# Shaping a minibinder against a DUF4375 protein

A tryptophan on one of the target's helices offers a broad aromatic face to an approaching binder, at a site that also includes hydrophobic helical surface and the edge of a β-strand. The target is a DUF4375 domain-containing protein from Planococcus salinus.

Target sequence: MLYGSKKDSLPEEEVLEYWFNGEETMEKNFLYNGIFMSLLVPNAKAYEFTMDGFSLSFKRKDMIQQLEETFADFPTDEAAWDQQAIQEFIDRNHESIKEMVNSAEQRKDFFQQGPLTPPLK

Starting 68-residue minibinder: SEVEEVAELLRVVLRKINRLQKRDDPEKPVSEATNEVKRLIRKFKGSAVSVDLDPDKKQSLTIEFEND

Computed backbone of the complex, before any changes:
Amino acid sequence: MLYGSKKDSLPEEEVLEYWFNGEETMEKNFLYNGIFMSLLVPNAKAYEFTMDGFSLSFKRKDMIQQLEETFADFPTDEAAWDQQAIQEFIDRNHESIKEMVNSAEQRKDFFQQGPLTPPLK
Amino acid sequence: SEVEEVAELLRVVLRKINRLQKRDDPEKPVSEATNEVKRLIRKFKGSAVSVDLDPDKKQSLTIEFEND
Repeated sequence: MLYGSKKDSLPEEEVLEYWFNGEETMEKNFLYNGIFMSLLVPNAKAYEFTMDGFSLSFKRKDMIQQLEETFADFPTDEAAWDQQAIQEFIDRNHESIKEMVNSAEQRKDFFQQGPLTPPLK
Repeated sequence: SEVEEVAELLRVVLRKINRLQKRDDPEKPVSEATNEVKRLIRKFKGSAVSVDLDPDKKQSLTIEFEND
């Protein structure tokens, strides 16, 4: 089950700006860790990232769909359990992952087109 | 417990991948942590695990698993 902020009833537009502001460490950490948990924990169903009473969550399958579109060599099926395939993916793509995570434009594009749901009202 | 064991392993992995985020060179520990993660989580029968990402900022990540 996915949770939004229970602290207040902020307008959705303000919540999206807070979570996806280019300078916010929270959005960067969530995306970076979400990508890696999707990569490293193939039998996960969903993730919920919580920070300071706010939460953001996604289903792994939605993240994988977006990751496969972004990274053609993303390990799937049996490759997702193969240590060598995973390490090779990291070696090839880590710089691009860092660039995506650190770019406000790419984060917004990724989330708007991808599997992540904005924080719930 | 099994939940605590998985949570500690994931915490170690998360620290290593976040260190990689701050640096530009891959490290052997990420590869080793990948192997350990695969071994333990493939056998994990619990429904969810929560790990603390940054105690100072009260950041956490909860992972729900496909177990019935």

Every structure and every effect on binding described here was computed, not measured.

At the start, the binder's second helix rested against that tryptophan, target W81, while its first helix lay along target Y32, N33, F36 and M37. Its second strand paired with the backbone of the target strand running from K45 to M51. Each design below added swaps to the running best, initially the starting design.

## 1. S31T + R42I

In the binder's second helix, S31 made backbone hydrogen bonds with target Q83 and Q87, while R42 formed a salt bridge with target E78 and leaned on target W81. What happened to predicted binding with S31T + R42I was that it fell sharply.

The variant could not be placed reliably on the target and was dropped. Losing the arginine may have hurt, as may putting two β-branched residues into a helix.

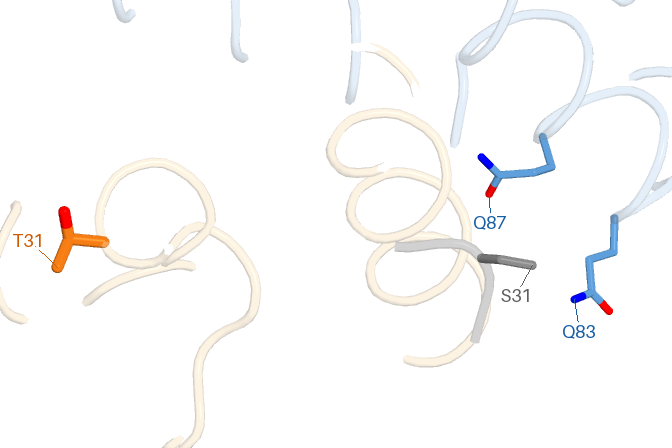
S31T near target Q83 and Q87, with the variant laid onto the earlier pose, the old side chain gray, the new one orange and target residues blue. Here and below, any dashes link polar atoms that lie close in one sampled model; the text goes by what most predictions agree on, which may be fewer bonds.

## 2. L53M + Q59S

Binder L53, in the first strand, touched target F49, and binder Q59, in the second, touched target M51. Incorporating L53M + Q59S was predicted to leave affinity about the same.

The flexible methionine kept target F49 and also reached target N33, while serine still met target M51. Both swaps preserved the existing packing, which may explain the tie. Neither was kept.

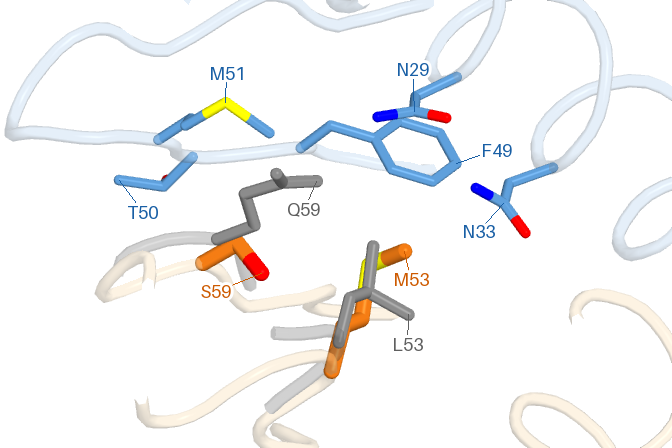
L53M and Q59S with target N33, F49 and M51.

## 3. K38H + V49I

Binder K38 lay against target W81 from the second helix, whereas binder V49, in the first strand, had no lasting target contact. The K38H + V49I variant's predicted affinity rose above the running best, and both swaps were carried forward.

Histidine stayed against the tryptophan and added hydrogen bonds to target Q83 and the backbone of target L40. Nearby, binder T34 gained a hydrogen bond to target Q83, while binder S31 lost its backbone bond there. A ring that both packs and hydrogen-bonds plausibly suited this partly polar patch. Binder I49 stayed off the interface, though an indirect contribution could not be excluded.

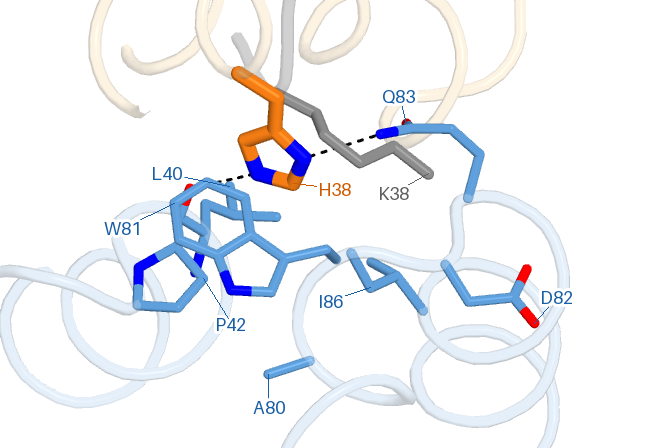
K38H among target L40, P42, W81 and Q83.

## 4. L10F + L53I

Binder L10, in the first helix, only grazed target V41, and binder L53 now only brushed target F49. When L10F + L53I was introduced into the running best, modelled binding held steady.

Phenylalanine reached target V41, but binder I63 lost its packing there and binder I53 found no stable partner. Gains and losses may have cancelled, and the pair was set aside.

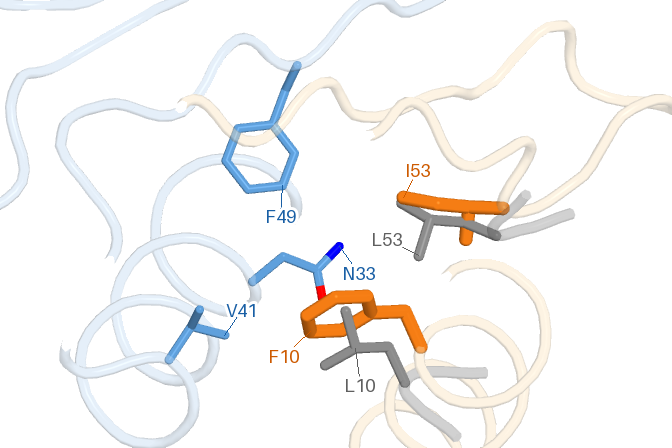
L10F and L53I with target N33, V41 and F49.

## 5. E64T

Binder E64, in the second strand, paired with the backbone of target K45 and A46 and rested on the latter. The E64T variant showed essentially unchanged predicted binding.

Threonine gave up the packing but preserved the pairing. Because those hydrogen bonds joined main chain to main chain, the side chain probably mattered little. Glutamate stayed.

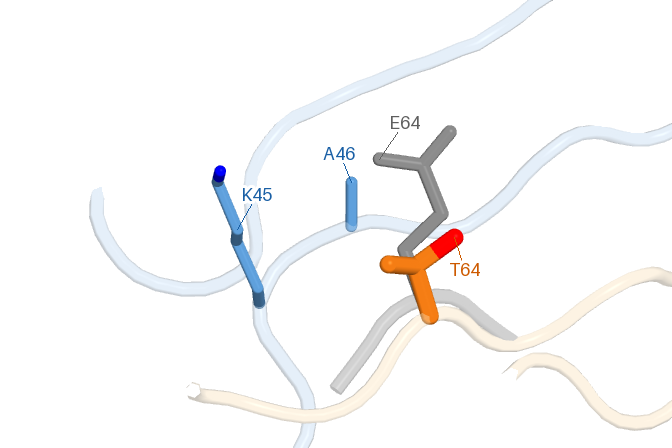
E64T beside target K45 and A46.

## 6. R42V + E66I

Binder R42 still leaned on target W81, now without a steady salt bridge. Binder E66, just past the second strand, paired with the backbone of target N43 and touched target K45. In the prediction, R42V + E66I seemed to hurt binding.

Valine still met the tryptophan, and isoleucine kept the backbone bond while packing along target N43, A44 and K45. However, binder V30 and S31 lost hydrogen bonds to target Q87. A β-branched residue at position 42 may again have unsettled the helix, or removing glutamate beside a target lysine may have been costly. Both swaps were dropped.

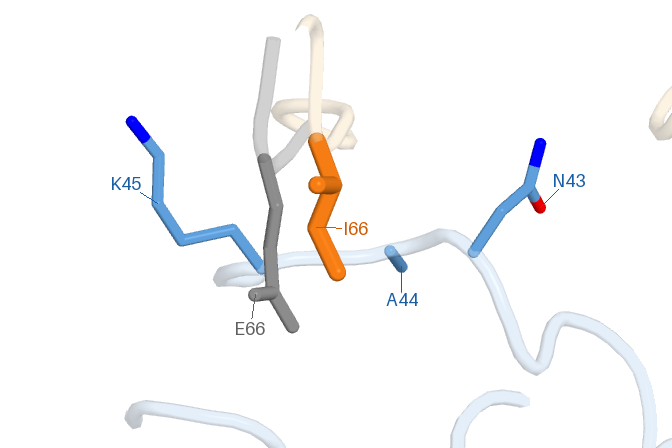
E66I alongside target N43, A44 and K45.

## 7. L10Y + E32D

Binder L10 made only glancing contact with target V41, as did binder E32, in the second helix, with target Q83. With L10Y + E32D, computed binding went down.

Tyrosine settled against target M37 and V41, while aspartate had no regular partner. Binder N18 traded its hydrogen bond with target N33 for one with target Y18, suggesting that the first helix had shifted. Aspartate is also a poorer helix former than glutamate, so either swap could have been responsible. Neither was retained.

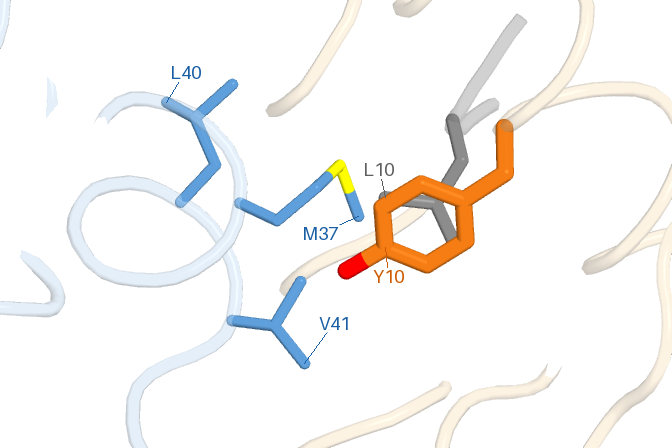
L10Y facing target M37, L40 and V41.

## 8. S60Q

Binder S60, in the second strand, paired with the backbone of target T50. Incorporating S60Q was not expected to alter affinity appreciably.

Glutamine made the same bond, which needs no particular side chain. Binder K57 gained contacts with target Y18 and W19, and binder K58 a salt bridge with target E12, without evident benefit. Serine remained.

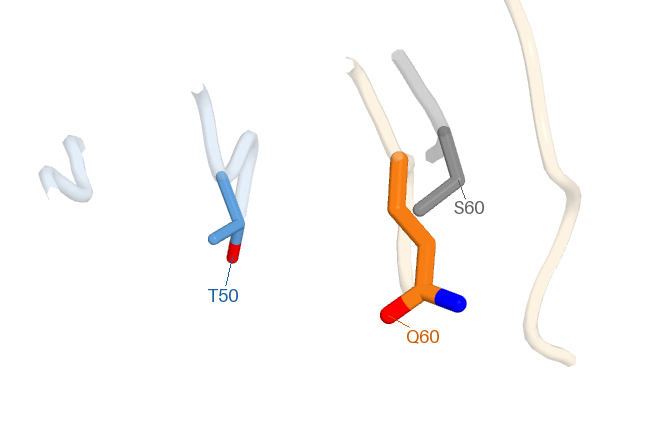
S60Q next to target T50.

## 9. E32K + K57F

Binder E32 skimmed target Q83, and binder K57, in the loop before the second strand, skimmed target M51 and D52. The E32K + K57F variant's predicted affinity stayed level with the running best.

The new lysine found no lasting partner, but phenylalanine nestled against target L10, Y18 and W19. Meanwhile, the second helix lost contacts with target L40, Q87 and I90, possibly offsetting that gain. The pair was not adopted.

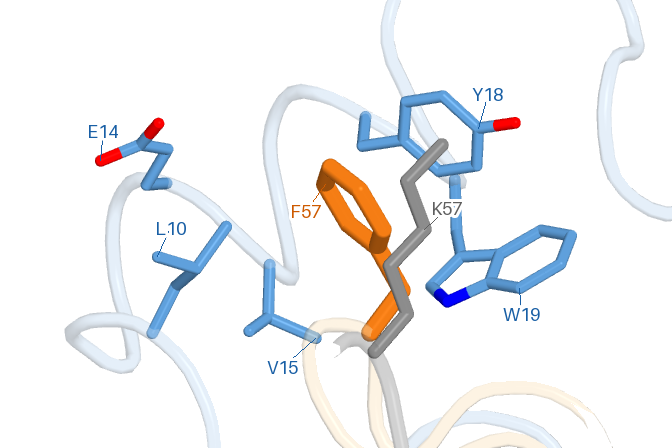
K57F with target L10, Y18 and W19.

## 10. S60E + D68N

Binder S60 held the backbone of target T50, while binder D68, at the C-terminus, had no persistent contact. When S60E + D68N was introduced, modelled binding hardly moved.

The backbone bond survived and the terminus remained free. Position 60 thus appeared to tolerate small, long and charged polar side chains alike. The running best stood.

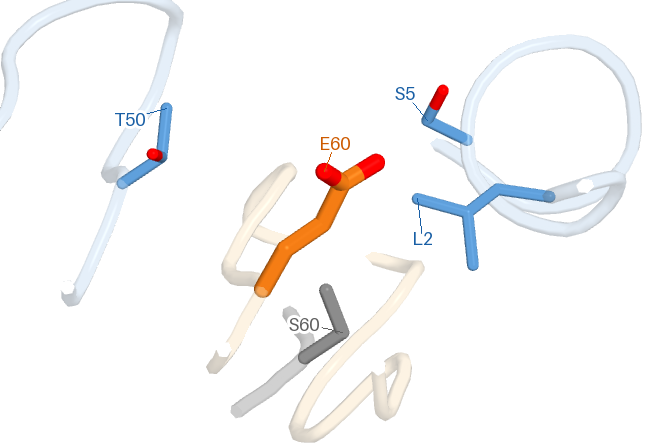
S60E with target L2, S5 and T50.

## 11. K58I + D68E

Binder K58, at the start of the second strand, lightly touched target T50, M51 and D52, and binder D68 was unengaged. The K58I + D68E variant showed much the same predicted binding.

Isoleucine packed against target M51 and D52 and paired with the latter's backbone, while the terminus again found no partner. The contacts did not explain why this brought no gain. Neither swap was kept.

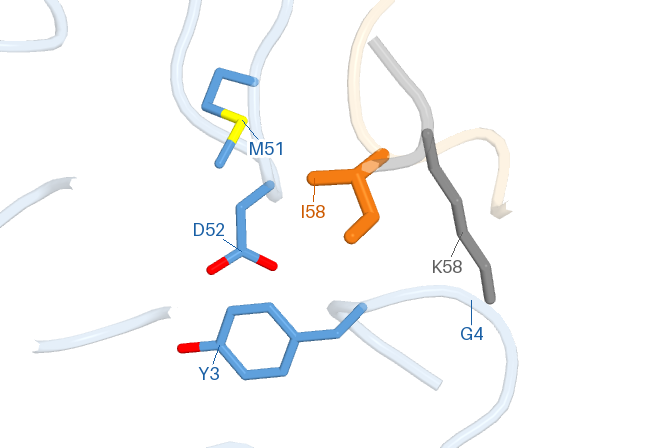
K58I near target Y3, G4, M51 and D52.

## 12. I17Y

Binder I17, in the first helix, sat against target Y32 and F36, with a backbone hydrogen bond to the former. In the computation, I17Y seemed binding-neutral.

Tyrosine kept that bond and the contact with target F36, and exchanged packing on target Y32 for target L40 and I90. Binder V30 lost its own hold on target I90, so the larger ring may simply have redistributed the packing. Isoleucine stayed.

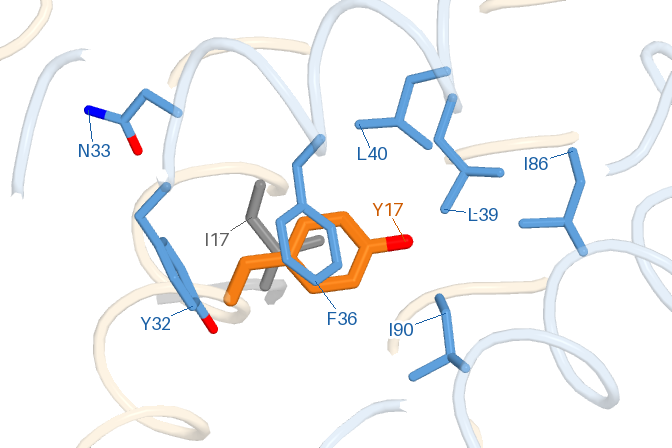
I17Y among target Y32, F36, L40 and I90.

## 13. E64W

Binder E64 was paired with target K45 and A46 through the backbone. With E64W, predicted binding stayed put.

Tryptophan retained the pairing and, like glutamate, rested on target A46. Together with E64T, this suggested that neither size nor charge counted for much here. The swap was left out.

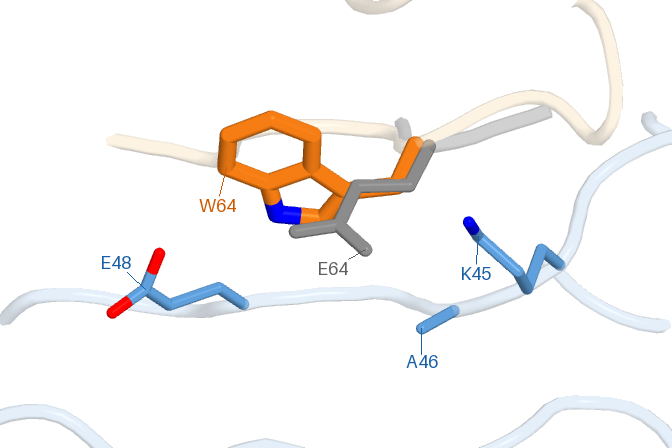
E64W beside target K45, A46 and E48.

## 14. N35Q

Binder N35, in the second helix, had only marginal contact with target Q83. Incorporating N35Q was predicted to make little difference to affinity.

Glutamine's contact was just as faint, so lengthening the amide side chain apparently offered nothing useful. Asparagine remained.

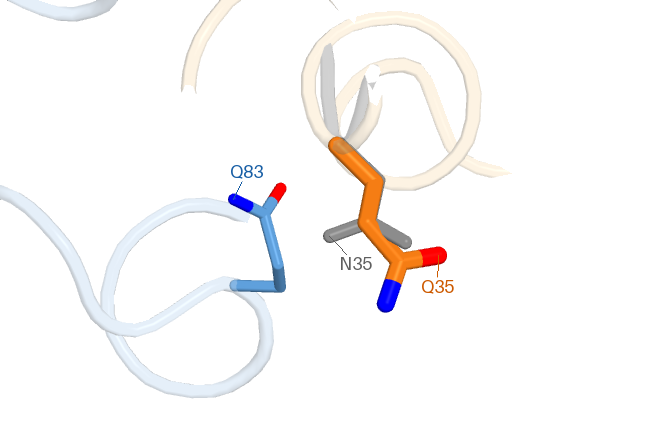
N35Q near target Q83, with the old binder laid onto the new pose.

## 15. S47V

Binder S47 sat in the first strand without any sustained target contact. The S47V variant's predicted affinity climbed above the running best, and the swap was carried forward.

Valine did not engage the target either, so direct contacts offered no explanation. Valine favors β-strands and may have steadied the binder's fold. A like-charge encounter between binder R23 and target K98 also vanished, but that had happened in designs that did not improve.

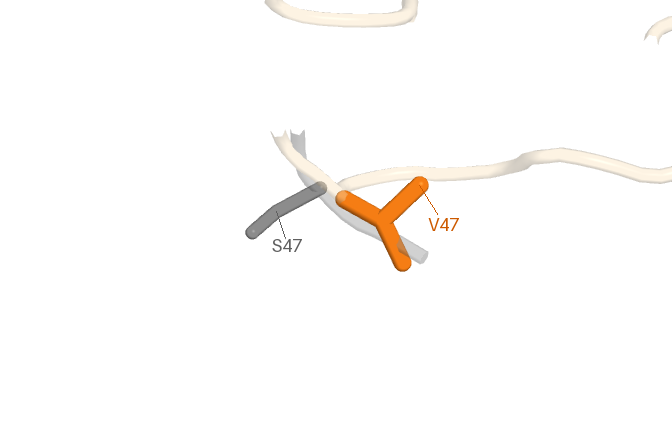
S47V, with no target residue close enough to be drawn.

## 16. L10I + I41F

Binder L10 grazed target V41. Binder I41, in the second helix, packed against target V41 and W81 and made a backbone hydrogen bond with target N43. When L10I + I41F was introduced into the running best, modelled binding declined steeply.

Binder I10 had no stable contact. Binder F41 kept target V41 and N43 but lost target W81, and binder S31 and T34 lost hydrogen bonds to target Q83. The ring may have been too bulky to let the helix sit properly, although the swaps were not tested separately. Both were discarded.

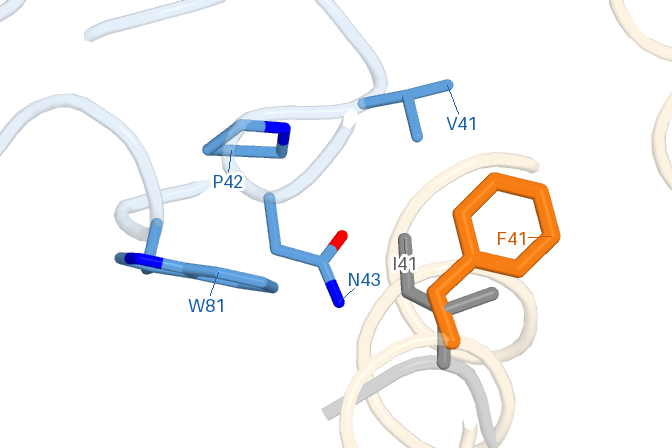
I41F with target V41, P42, N43 and W81.

## 17. L53I + D56L

Neither binder L53, in the first strand, nor binder D56, in the following loop, consistently touched the target in the running best. The L53I + D56L variant showed better predicted binding, and both swaps were kept.

Isoleucine met target F49, while leucine packed against target S9 and L10 and paired with the latter's backbone. Binder K57 also engaged target Y18 and W19. Replacing a carboxylate with a hydrophobic side chain plausibly suited the target's leucine. L53I had brought no gain in design 4, but that was in a different background and alongside another swap, so the credit here belonged to the pair.

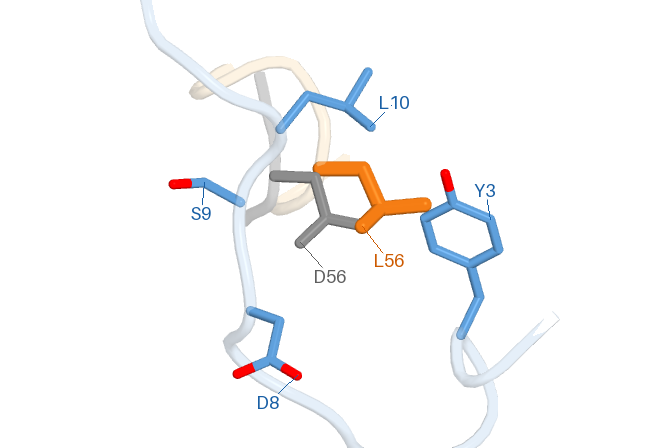
D56L near target D8, S9 and L10, with the old binder laid onto the new pose.

## The resulting binder

The overall best was design 17, carrying K38H + S47V + V49I + L53I + D56L. Its predicted binding was far better than the starting design's, and its interface was modelled with confidence.

Final sequence: SEVEEVAELLRVVLRKINRLQKRDDPEKPVSEATNEVHRLIRKFKGVAISVDIDPLKKQSLTIEFEND

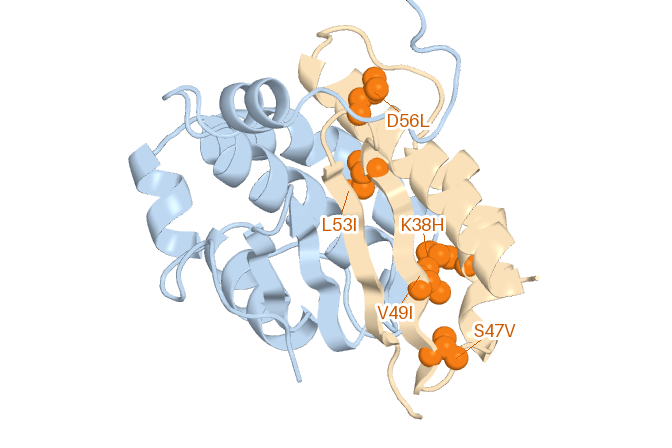
The whole final complex, with the target pale blue, the binder pale orange and side chains that differ from the start as orange spheres.

## What this target wants from a binder

The predictions favor a binder strand paired with the target's backbone through positions 60, 62, 64 and 66. Side chains at 60 and 64 appeared forgiving. The intervening hydrophobic residues, binder L61, I63 and F65, covered target M37, V41, Y47 and F49 and were never varied. In the first helix, hydrophobic residues at 14 and 17 covered target Y32, F36 and M37.

Around target W81, the predictions favor a ring that can hydrogen-bond at binder position 38, a compact aliphatic residue at 41 and arginine at 42, with a small polar residue at 31 facing target Q83 and Q87. They also favor β-branched hydrophobic residues at binder 47, 49 and 53, and leucine at 56 against target L10. Of the retained swaps, only S47V was tested alone.

The choices to avoid all came from paired swaps, so each remains a suspect: β-branched residues at binder 31 or 42, phenylalanine at 41, tyrosine or isoleucine at 10, aspartate at 32 and isoleucine at 66. Extra contacts alone often brought no predicted gain, and the predictions favor adding them while keeping the second helix seated against target W81, Q83 and Q87.